Side-chain variants of a helical minibinder against an iron-sulfur protein

A protein surface that mixes charged and nonpolar groups poses a double problem: a binder must cover the hydrocarbon while leaving each polar group with either a partner or access to water. The target here, an iron-sulfur protein, presents such a surface, mostly on helices, to a 63-residue minibinder. All structures and outcomes below come from computational models of the complex, and none is measured.

Target sequence: MKILGINGSPRGAKSTTLKLVETVLNGAKEAGAETKLIDLCSLNIDYCDACGVCYKNGKCVHQDDFGKVYEEIMASDGLVLGSPVYFGSVTAQMKTMIDRMSDAIHCQLLLGKYTCSVSTAGSQGHQEVEDYINRIMVAMGASAAGSAGADMAVPKGMDEAIERAFKLGQTLVSDIENKTVYVEQEEIHRMMRDRFGKIITANKDEWTHEYEHWTKMGWL

Starting binder sequence: MALNKETVDMIEAKYKAAQTDAEKAAVLDLTLEVLLDNPEKSGTKPGKELRRIMNPLVHQLYH

Folding the sequences together gives this model.
């Protein structure tokens, strides 16, 4: 099984968030997973144009690094997404990647994948970032296994986050092996499939790639 | 419900009045019901007008 880590920090190797991403991957590796790390700050990913071409063609018009990241996401069984807190939110790097994933919510492309999130903040706000990431991943069909994070101003906060992050990596592997069901998230997945099945059908002549995907999956 | 000019006008009025996510989702669901009950009219003028209402609602609610 393969678990992919994505670091959204612009600071690269100096990122405290990167330490938590790597710690999740180390926990997963100890549990027997293959792991890979992608550092978004080293990549060229343009803003989404909101053009909708991917709905019709299955591929973005931009020939940048997003395509390779998206292929790695789709090839993985598990994901850890990490972002420091910038102005109460994820970084621009993380948000830019998420914005390019519109077809993942339309087509529930993360169904069957397990995810977690990690974050660090200078003073406060890591939990809100972790919850945001998990909510978006669940909306795309993933099962969120949890999160780990720290406010760096809290004594021992980072030490506790590291311990939780390591266990989270082991949980990802266990969830993938056991096909763990998170009941509240399963209800969200059912609602999203029902509504987007109708949306996709109503757009079948224009969103032709997405309609073909839904047909192939037998969800209609 | 029939897919005609009167139905489009009624849904457009509900769309313009919707302020909360719950109200927008209700308009989206109504729009979907009309479109899917009348698949043969999808390419007609009223069908295209309803999709022009539906697609912004999808973006507002999920993007």
């Amino acid at each position: 099984m393969k678990i992919l880590g994505i670091n959204g920090s612009p600071r690269g190797a100096k990122s405290t968030t990167l330490k938590l991403v790597e710690t999740v991957l180390n926990g997963a590796k100890e549990a027997g997973a293959e792991t890979k790390l992608i550092d978004l700050c080293s990549l060229n990913i343009d803003y989404c144009d909101a053009c909708g071409v991917c709905y019709k063609n299955g591929k973005c018009v931009h020939q940048d690094d997003f395509g390779k990241v998206y292929e790695e996401i789709m090839a993985s069984d598990g994901l850890v997404l990490g972002s420091p807190v910038y102005f109460g939110s994820v970084t621009a790097q993380m948000k830019t990647m998420i914005d390019r994933m519109s077809d993942a919510i339309h087509c529930q492309l993360l169904l069957g994948k397990y995810t977690c999130s990690v974050s660090t903040a200078g003073s406060q706000g890591h939990q809100e970032v972790e919850d945001y990431i998990n909510r978006i991943m669940v909306a795309m069909g993933a099962s969120a296994a949890g999160s780990a994070g720290a406010d760096m101003a809290v004594p021992k906060g980072m030490d506790e986050a590291i311990e939780r992050a390591f266990k989270l990596g082991q949980t990802l592997v266990s969830d993938i092996e056991n096909k763990t069901v998170y009941v509240e998230q399963e209800e969200i997945h059912r609602m999203m499939r029902d509504r987007f099945g109708k949306i996709i059908t109503a757009n079948k002549d224009e969103w032709t790639h997405e309609y073909e995907h839904w047909t192939k999956m037998g969800w209609l | 419900m029939a897919l005609n000019k009167e139905t489009v006008d009624m849904i457009e009025a509900k769309y313009k009045a919707a302020q909360t996510d719950a109200e927008k989702a209700a308009v989206l669901d109504l729009t979907l019901e009309v479109l899917l009950d009348n698949p043969e009219k999808s390419g007609t003028k009223p069908g295209k007008e309803l999709r022009r209402i539906m697609n912004p609602l999808v973006h507002q609610l999920y993007h």

The binder meets the target with its second and third helices and its C-terminal residue. The site comprises target Ile105 and His106 and a stretch beginning at Met192. Each candidate carries mutations in the binder and is compared with the baseline, the best design up to that point.

The first candidate, Asp29Glu/Leu36Arg, alters helix 2, where Asp29 forms a salt bridge with target Arg195 and Leu36 rests against target Lys198, Thr201 and Ala202. It is predicted to be a far poorer binder than the baseline. The model finds no reliable placement for it. A longer acid could misalign the salt bridge, and an arginine could be repelled by target Lys198, but the two effects cannot be separated.

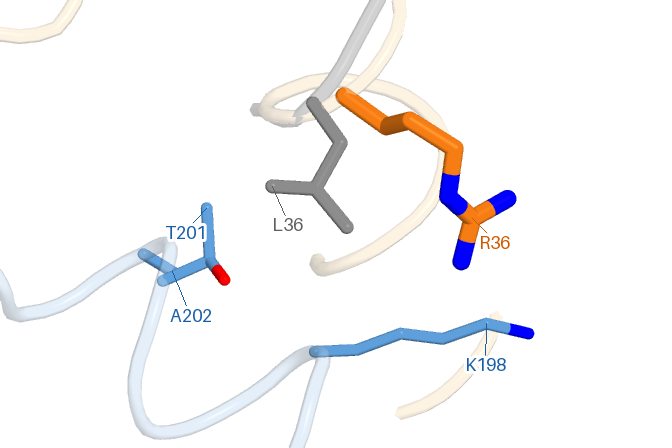
Leu36Arg overlaid on the earlier design's pose, with the old side chain in gray, the new one in orange, and target Lys198, Thr201 and Ala202 in blue. In every panel, a dashed line is a polar contact in that particular model; the text counts only contacts that most of the models share.

Asp37Glu lengthens a helix 2 residue that has no persistent contact with the target. The variant's predicted affinity is essentially maintained, and the baseline stands. Glutamate also stays clear of the target, so the same charge on a longer side chain probably changes little.

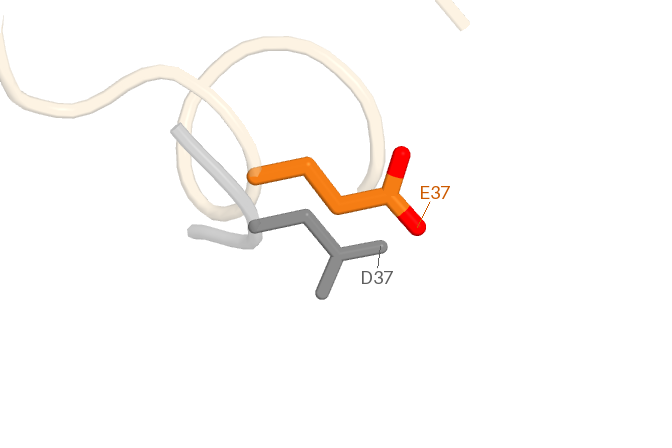
Asp37Glu, with no target residue near enough to be drawn.

Leu32Asp/Leu35Trp replaces two helix 2 leucines, the first lying against target Lys198 and Ile199 and the second against target Ala202. Predicted affinity goes down sharply, and no bound arrangement can be trusted. Burying a carboxylate beside an isoleucine would cost it its hydration, while tryptophan may be too bulky for the space a leucine leaves. Either could account for the loss.

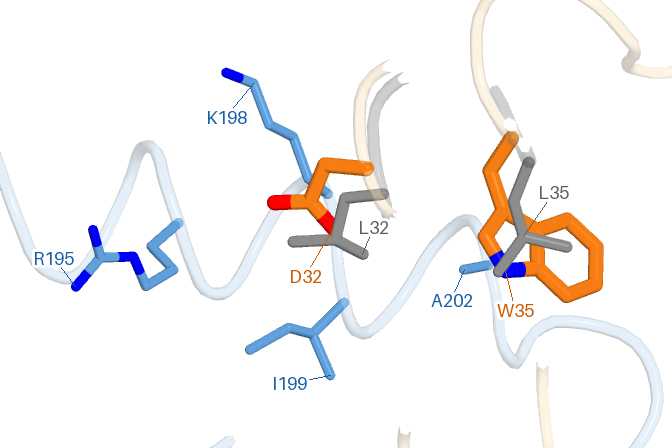
Leu32Asp/Leu35Trp overlaid on the earlier pose, with target Arg195, Lys198, Ile199 and Ala202.

Leu32Val puts a smaller nonpolar residue in place of the leucine that touches target Lys198 and Ile199. The computed result is a probable wash, and the mutation is not kept. Valine retains the Lys198 contact but no longer reaches Ile199, while binder Met54 and His63 gain contacts with target Asn203 and Ser102, respectively. These gains may offset the shorter reach.

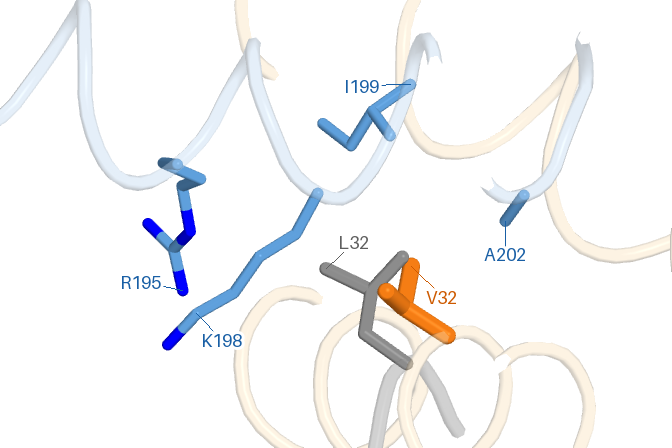
Leu32Val beside target Arg195, Lys198, Ile199 and Ala202.

Leu28Lys introduces a charge on helix 2 where leucine only grazes target Arg195 and Ile199. With it in place, the binder is predicted to underperform the baseline by a wide margin. Its position on the target becomes uncertain. Lysine may be repelled by Arg195, or the leucine may help hold the binder's helices together; a light contact evidently does not make a position free to change.

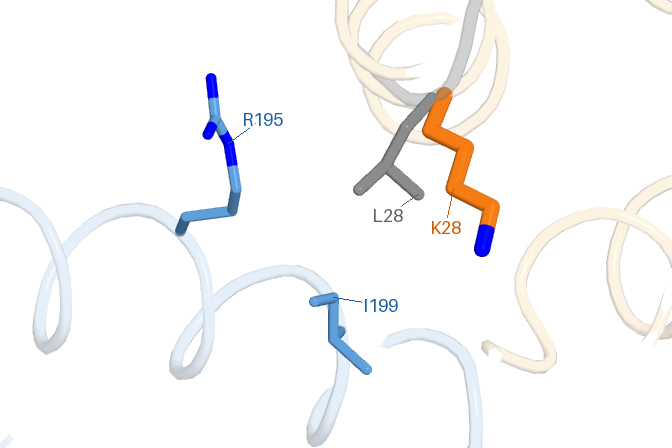
Leu28Lys superimposed on the earlier pose, near target Arg195 and Ile199.

Asp29Tyr/Asn55His changes both the acid paired with target Arg195 and the helix 3 amide that hydrogen-bonds to target Asn203. The candidate is expected to be a much weaker binder than the baseline, and the model cannot settle on a complex. Tyrosine cannot form the salt bridge, and histidine may not reproduce the amide's geometry, though the share of each is unknown.

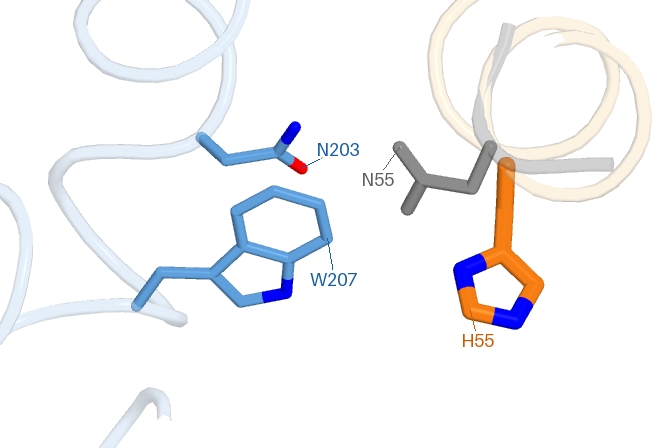
Asn55His overlaid on the earlier pose, with target Asn203 and Trp207.

Arg51Lys exchanges one positive residue for another on helix 3, where arginine just brushes target Ala202 and Asn203. The variant's computed affinity increases, and it becomes the baseline. Lys51 forms a salt bridge with target Glu206. Since the charge is unchanged, the gain probably reflects geometry, with the shorter side chain placing its compact ammonium group where the carboxylate can meet it.

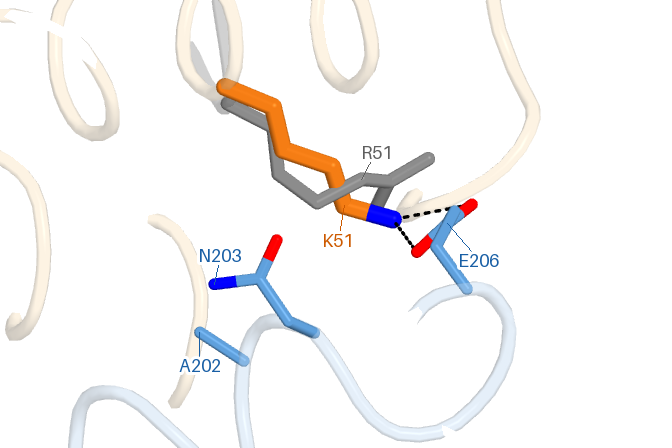
Arg51Lys with target Ala202, Asn203 and Glu206.

Lys16Arg, added to the Lys51 design, makes the opposite exchange at a helix 1 position that does not engage the target. Predicted affinity stays about the same, and the mutation is left out. Arginine finds no target partner either, suggesting that the choice between these two bases matters little away from the interface.

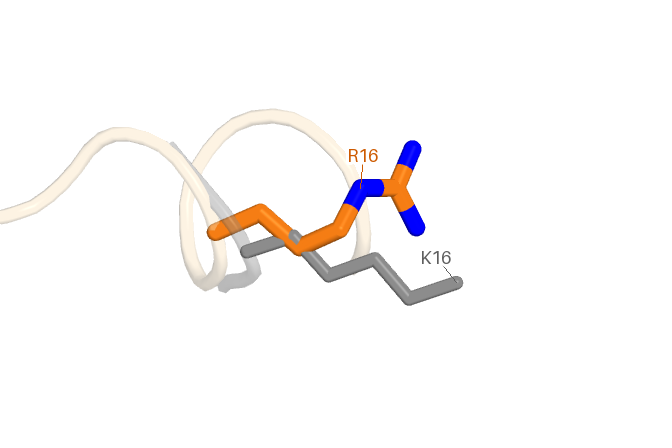
Lys16Arg, with no target residue within drawing distance.

Tyr62Arg/His63Thr alters the binder's C-terminal end. Tyr62 nestles among target Ile105, Met192, Arg195 and Phe196 and hydrogen-bonds to Arg195, while His63 both touches and hydrogen-bonds to target His106. The prediction is a severe impairment. Arg62 hydrogen-bonds to target Tyr55, Ser102 and His106 but keeps only Ile105 of the former partners, and Thr63 makes no lasting contact. Binder Leu28 and Val58 also lose their contacts with target Arg195 and Phe196, respectively. The new hydrogen bonds apparently cannot repay the combined loss of aromatic packing and the histidine contact.

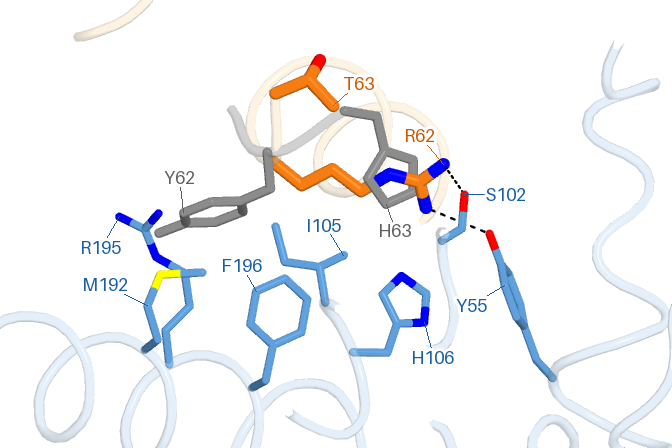
Tyr62Arg/His63Thr among target Tyr55, Ser102, Ile105, His106, Met192, Arg195 and Phe196.

Val8Ala/Lys16Arg changes two helix 1 residues, neither in regular contact with the target. With both in place, the binder appears to match the baseline in modelled affinity, and the pair is not adopted. The new residues remain outside the interface. Binder Leu35 loses its contact with target Ala202, which suggests that this contact contributes little.

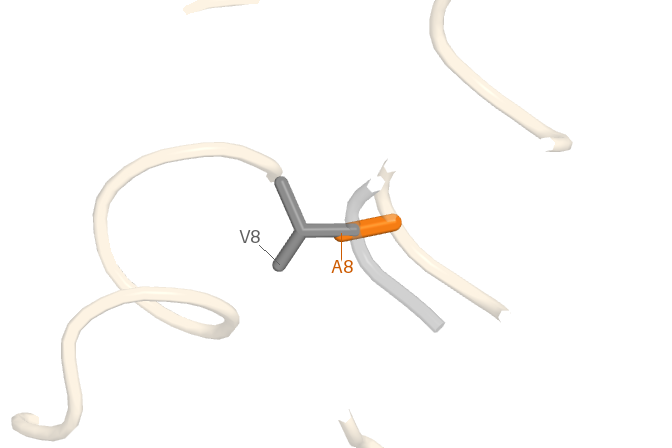
Val8Ala, with no target residue close enough to appear.

Asn55Ile/Tyr62Glu replaces two helix 3 residues. In this baseline, Asn55 hydrogen-bonds to target Asn203 and leans on target Trp207, while Tyr62 occupies the patch around target Phe196. The candidate is predicted to bind far more poorly than the baseline and has no well-defined binding mode. Isoleucine has no side-chain group for hydrogen bonding, and glutamate brings a charge to largely nonpolar neighbors, so both may contribute.

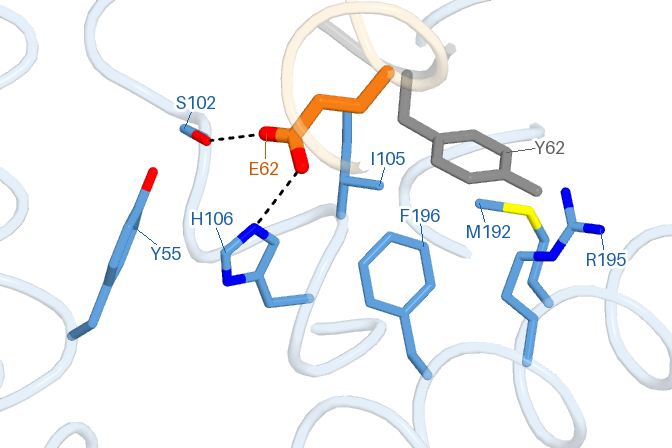
Tyr62Glu with target Tyr55, Ser102, Ile105, His106, Met192, Arg195 and Phe196.

Leu32Phe/Met54Ser enlarges the residue against target Lys198 and Ile199 and shrinks the helix 3 residue that covers target Ala202. The variant's predicted affinity decreases steeply, leaving no dependable picture of its contacts. A rigid ring may crowd a position that accommodates leucine or valine, or the small, polar serine may leave Ala202 uncovered.

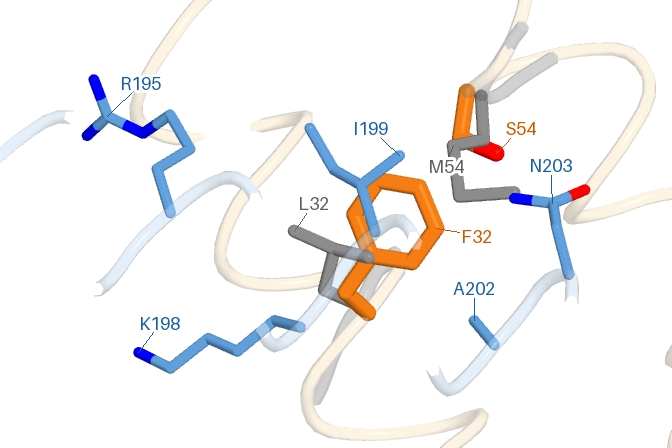
Leu32Phe/Met54Ser with target Arg195, Lys198, Ile199, Ala202 and Asn203.

Val8Ala/Pro56Ala places alanines in helices 1 and 3, at positions with no sustained target contact. Predicted affinity goes up, and both mutations join Lys51 in the baseline. Neither alanine engages the target, and binder Leu35 again parts from target Ala202, so the contacts do not explain the gain. Proline lacks the backbone amide hydrogen that helices use, and replacing it may steady helix 3 beside Asn55. That fits the neutral result of the earlier pair containing Val8Ala, but Pro56Ala is not tested alone.

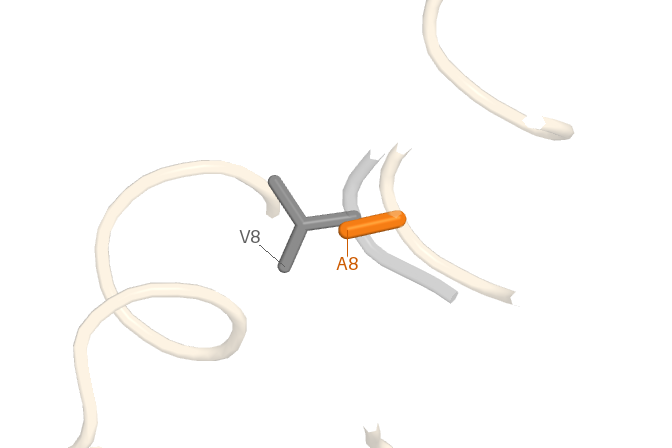
Val8Ala in this candidate, with no target residue near enough to show.

Met54Tyr/Asn55Thr changes adjacent helix 3 residues, which respectively touch target Ala202 and hydrogen-bond to target Asn203. The model indicates a large impairment and yields no convincing complex. Tyrosine may fit poorly where flexible methionine lies, and threonine is branched near the backbone and may fall short of Asn203. Neither can be singled out.

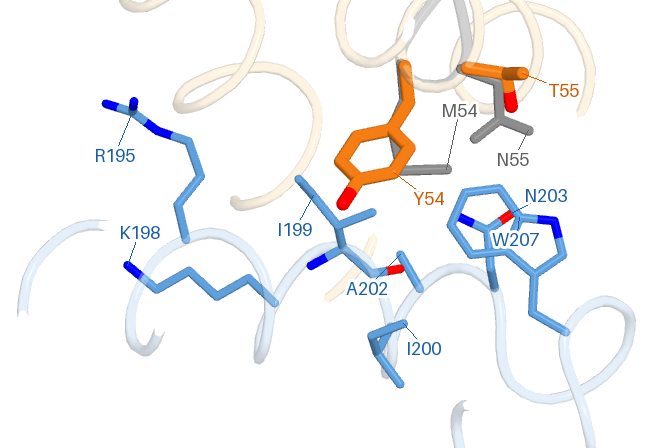
Met54Tyr/Asn55Thr overlaid on the earlier pose, with target residues including Ile199, Ala202, Asn203 and Trp207.

Ala17Gln puts a longer, polar side chain at a helix 1 position outside the interface. With it in place, the binder is expected to bind about as well as the baseline, which is retained. Glutamine forms no stable target contact. Binder His63 picks up a contact with target Ser102, apparently too minor to matter.

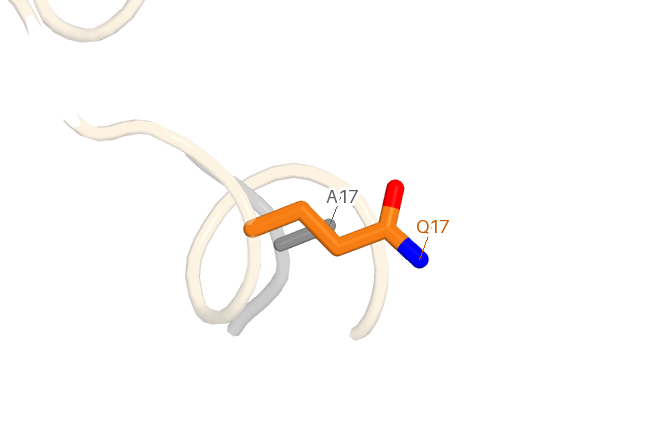
Ala17Gln, with no target residue in drawing range.

Asp29Tyr/His63Asn replaces the salt-bridge partner of target Arg195 and the hydrogen-bond partner of target His106. The candidate is predicted to be a far poorer binder than the baseline, with no clear position on the target. Both candidates containing Asp29Tyr fare badly, which is consistent with a need for the salt bridge, although each also alters another polar contact.

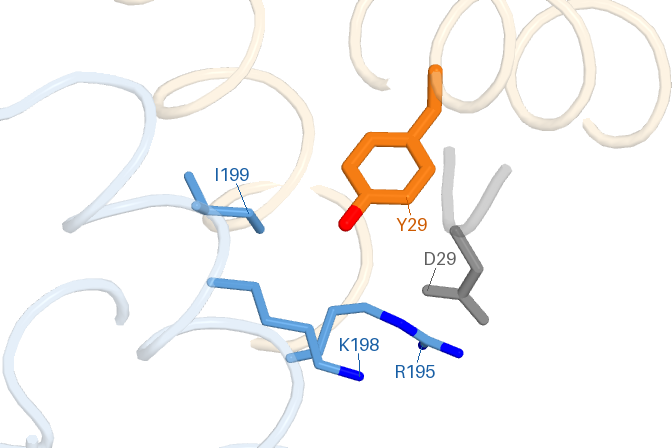
Asp29Tyr superimposed on the earlier pose, with target Arg195, Lys198 and Ile199.

The best design overall is Val8Ala/Arg51Lys/Pro56Ala. Its predicted binding ranks far above that of the starting design, and its interface is modelled with confidence.

Final binder sequence: MALNKETADMIEAKYKAAQTDAEKAAVLDLTLEVLLDNPEKSGTKPGKELKRIMNALVHQLYH

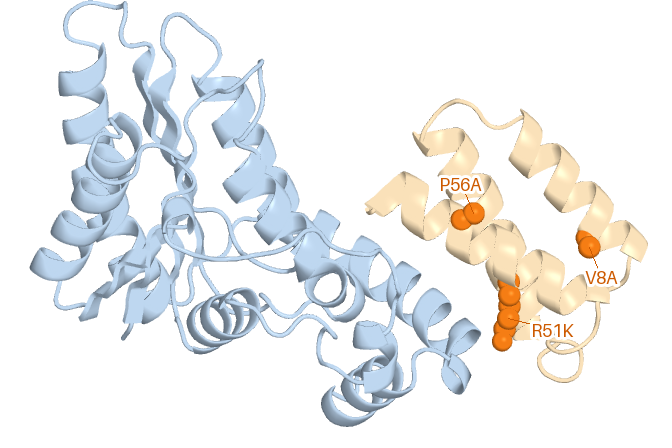
The whole final complex, with the target in pale blue, the binder in pale orange, and side chains that differ from the start as orange spheres.

Against this target, the predictions favor nonpolar packing accompanied by well-placed polar partners. On binder helix 2, that means leucines at 28, 32 and 36 along the target stretch from Arg195 to Ala202, with valine tolerated at 32. On helix 3, Met54 covers target Ala202, Val58 meets target Phe196 and Ile199, and the aromatic Tyr62 sits among target Ile105, Met192, Arg195 and Phe196. The favored polar pairs, binder first, are Asp29 with Arg195, Lys51 with Glu206, Asn55 with Asn203, and His63 with His106.

Single mutations support lysine over arginine at 51 and leucine over lysine at 28; the other preferences rest on paired mutations or modelled contacts alone. The tested helix 1 positions and position 37 appear tolerant, and a helix 3 without proline at 56 may help. The predictions disfavor designs that put charges at the nonpolar positions, add bulky rings where aliphatic side chains fit, or change the reach or chemistry of the residues in those polar pairs.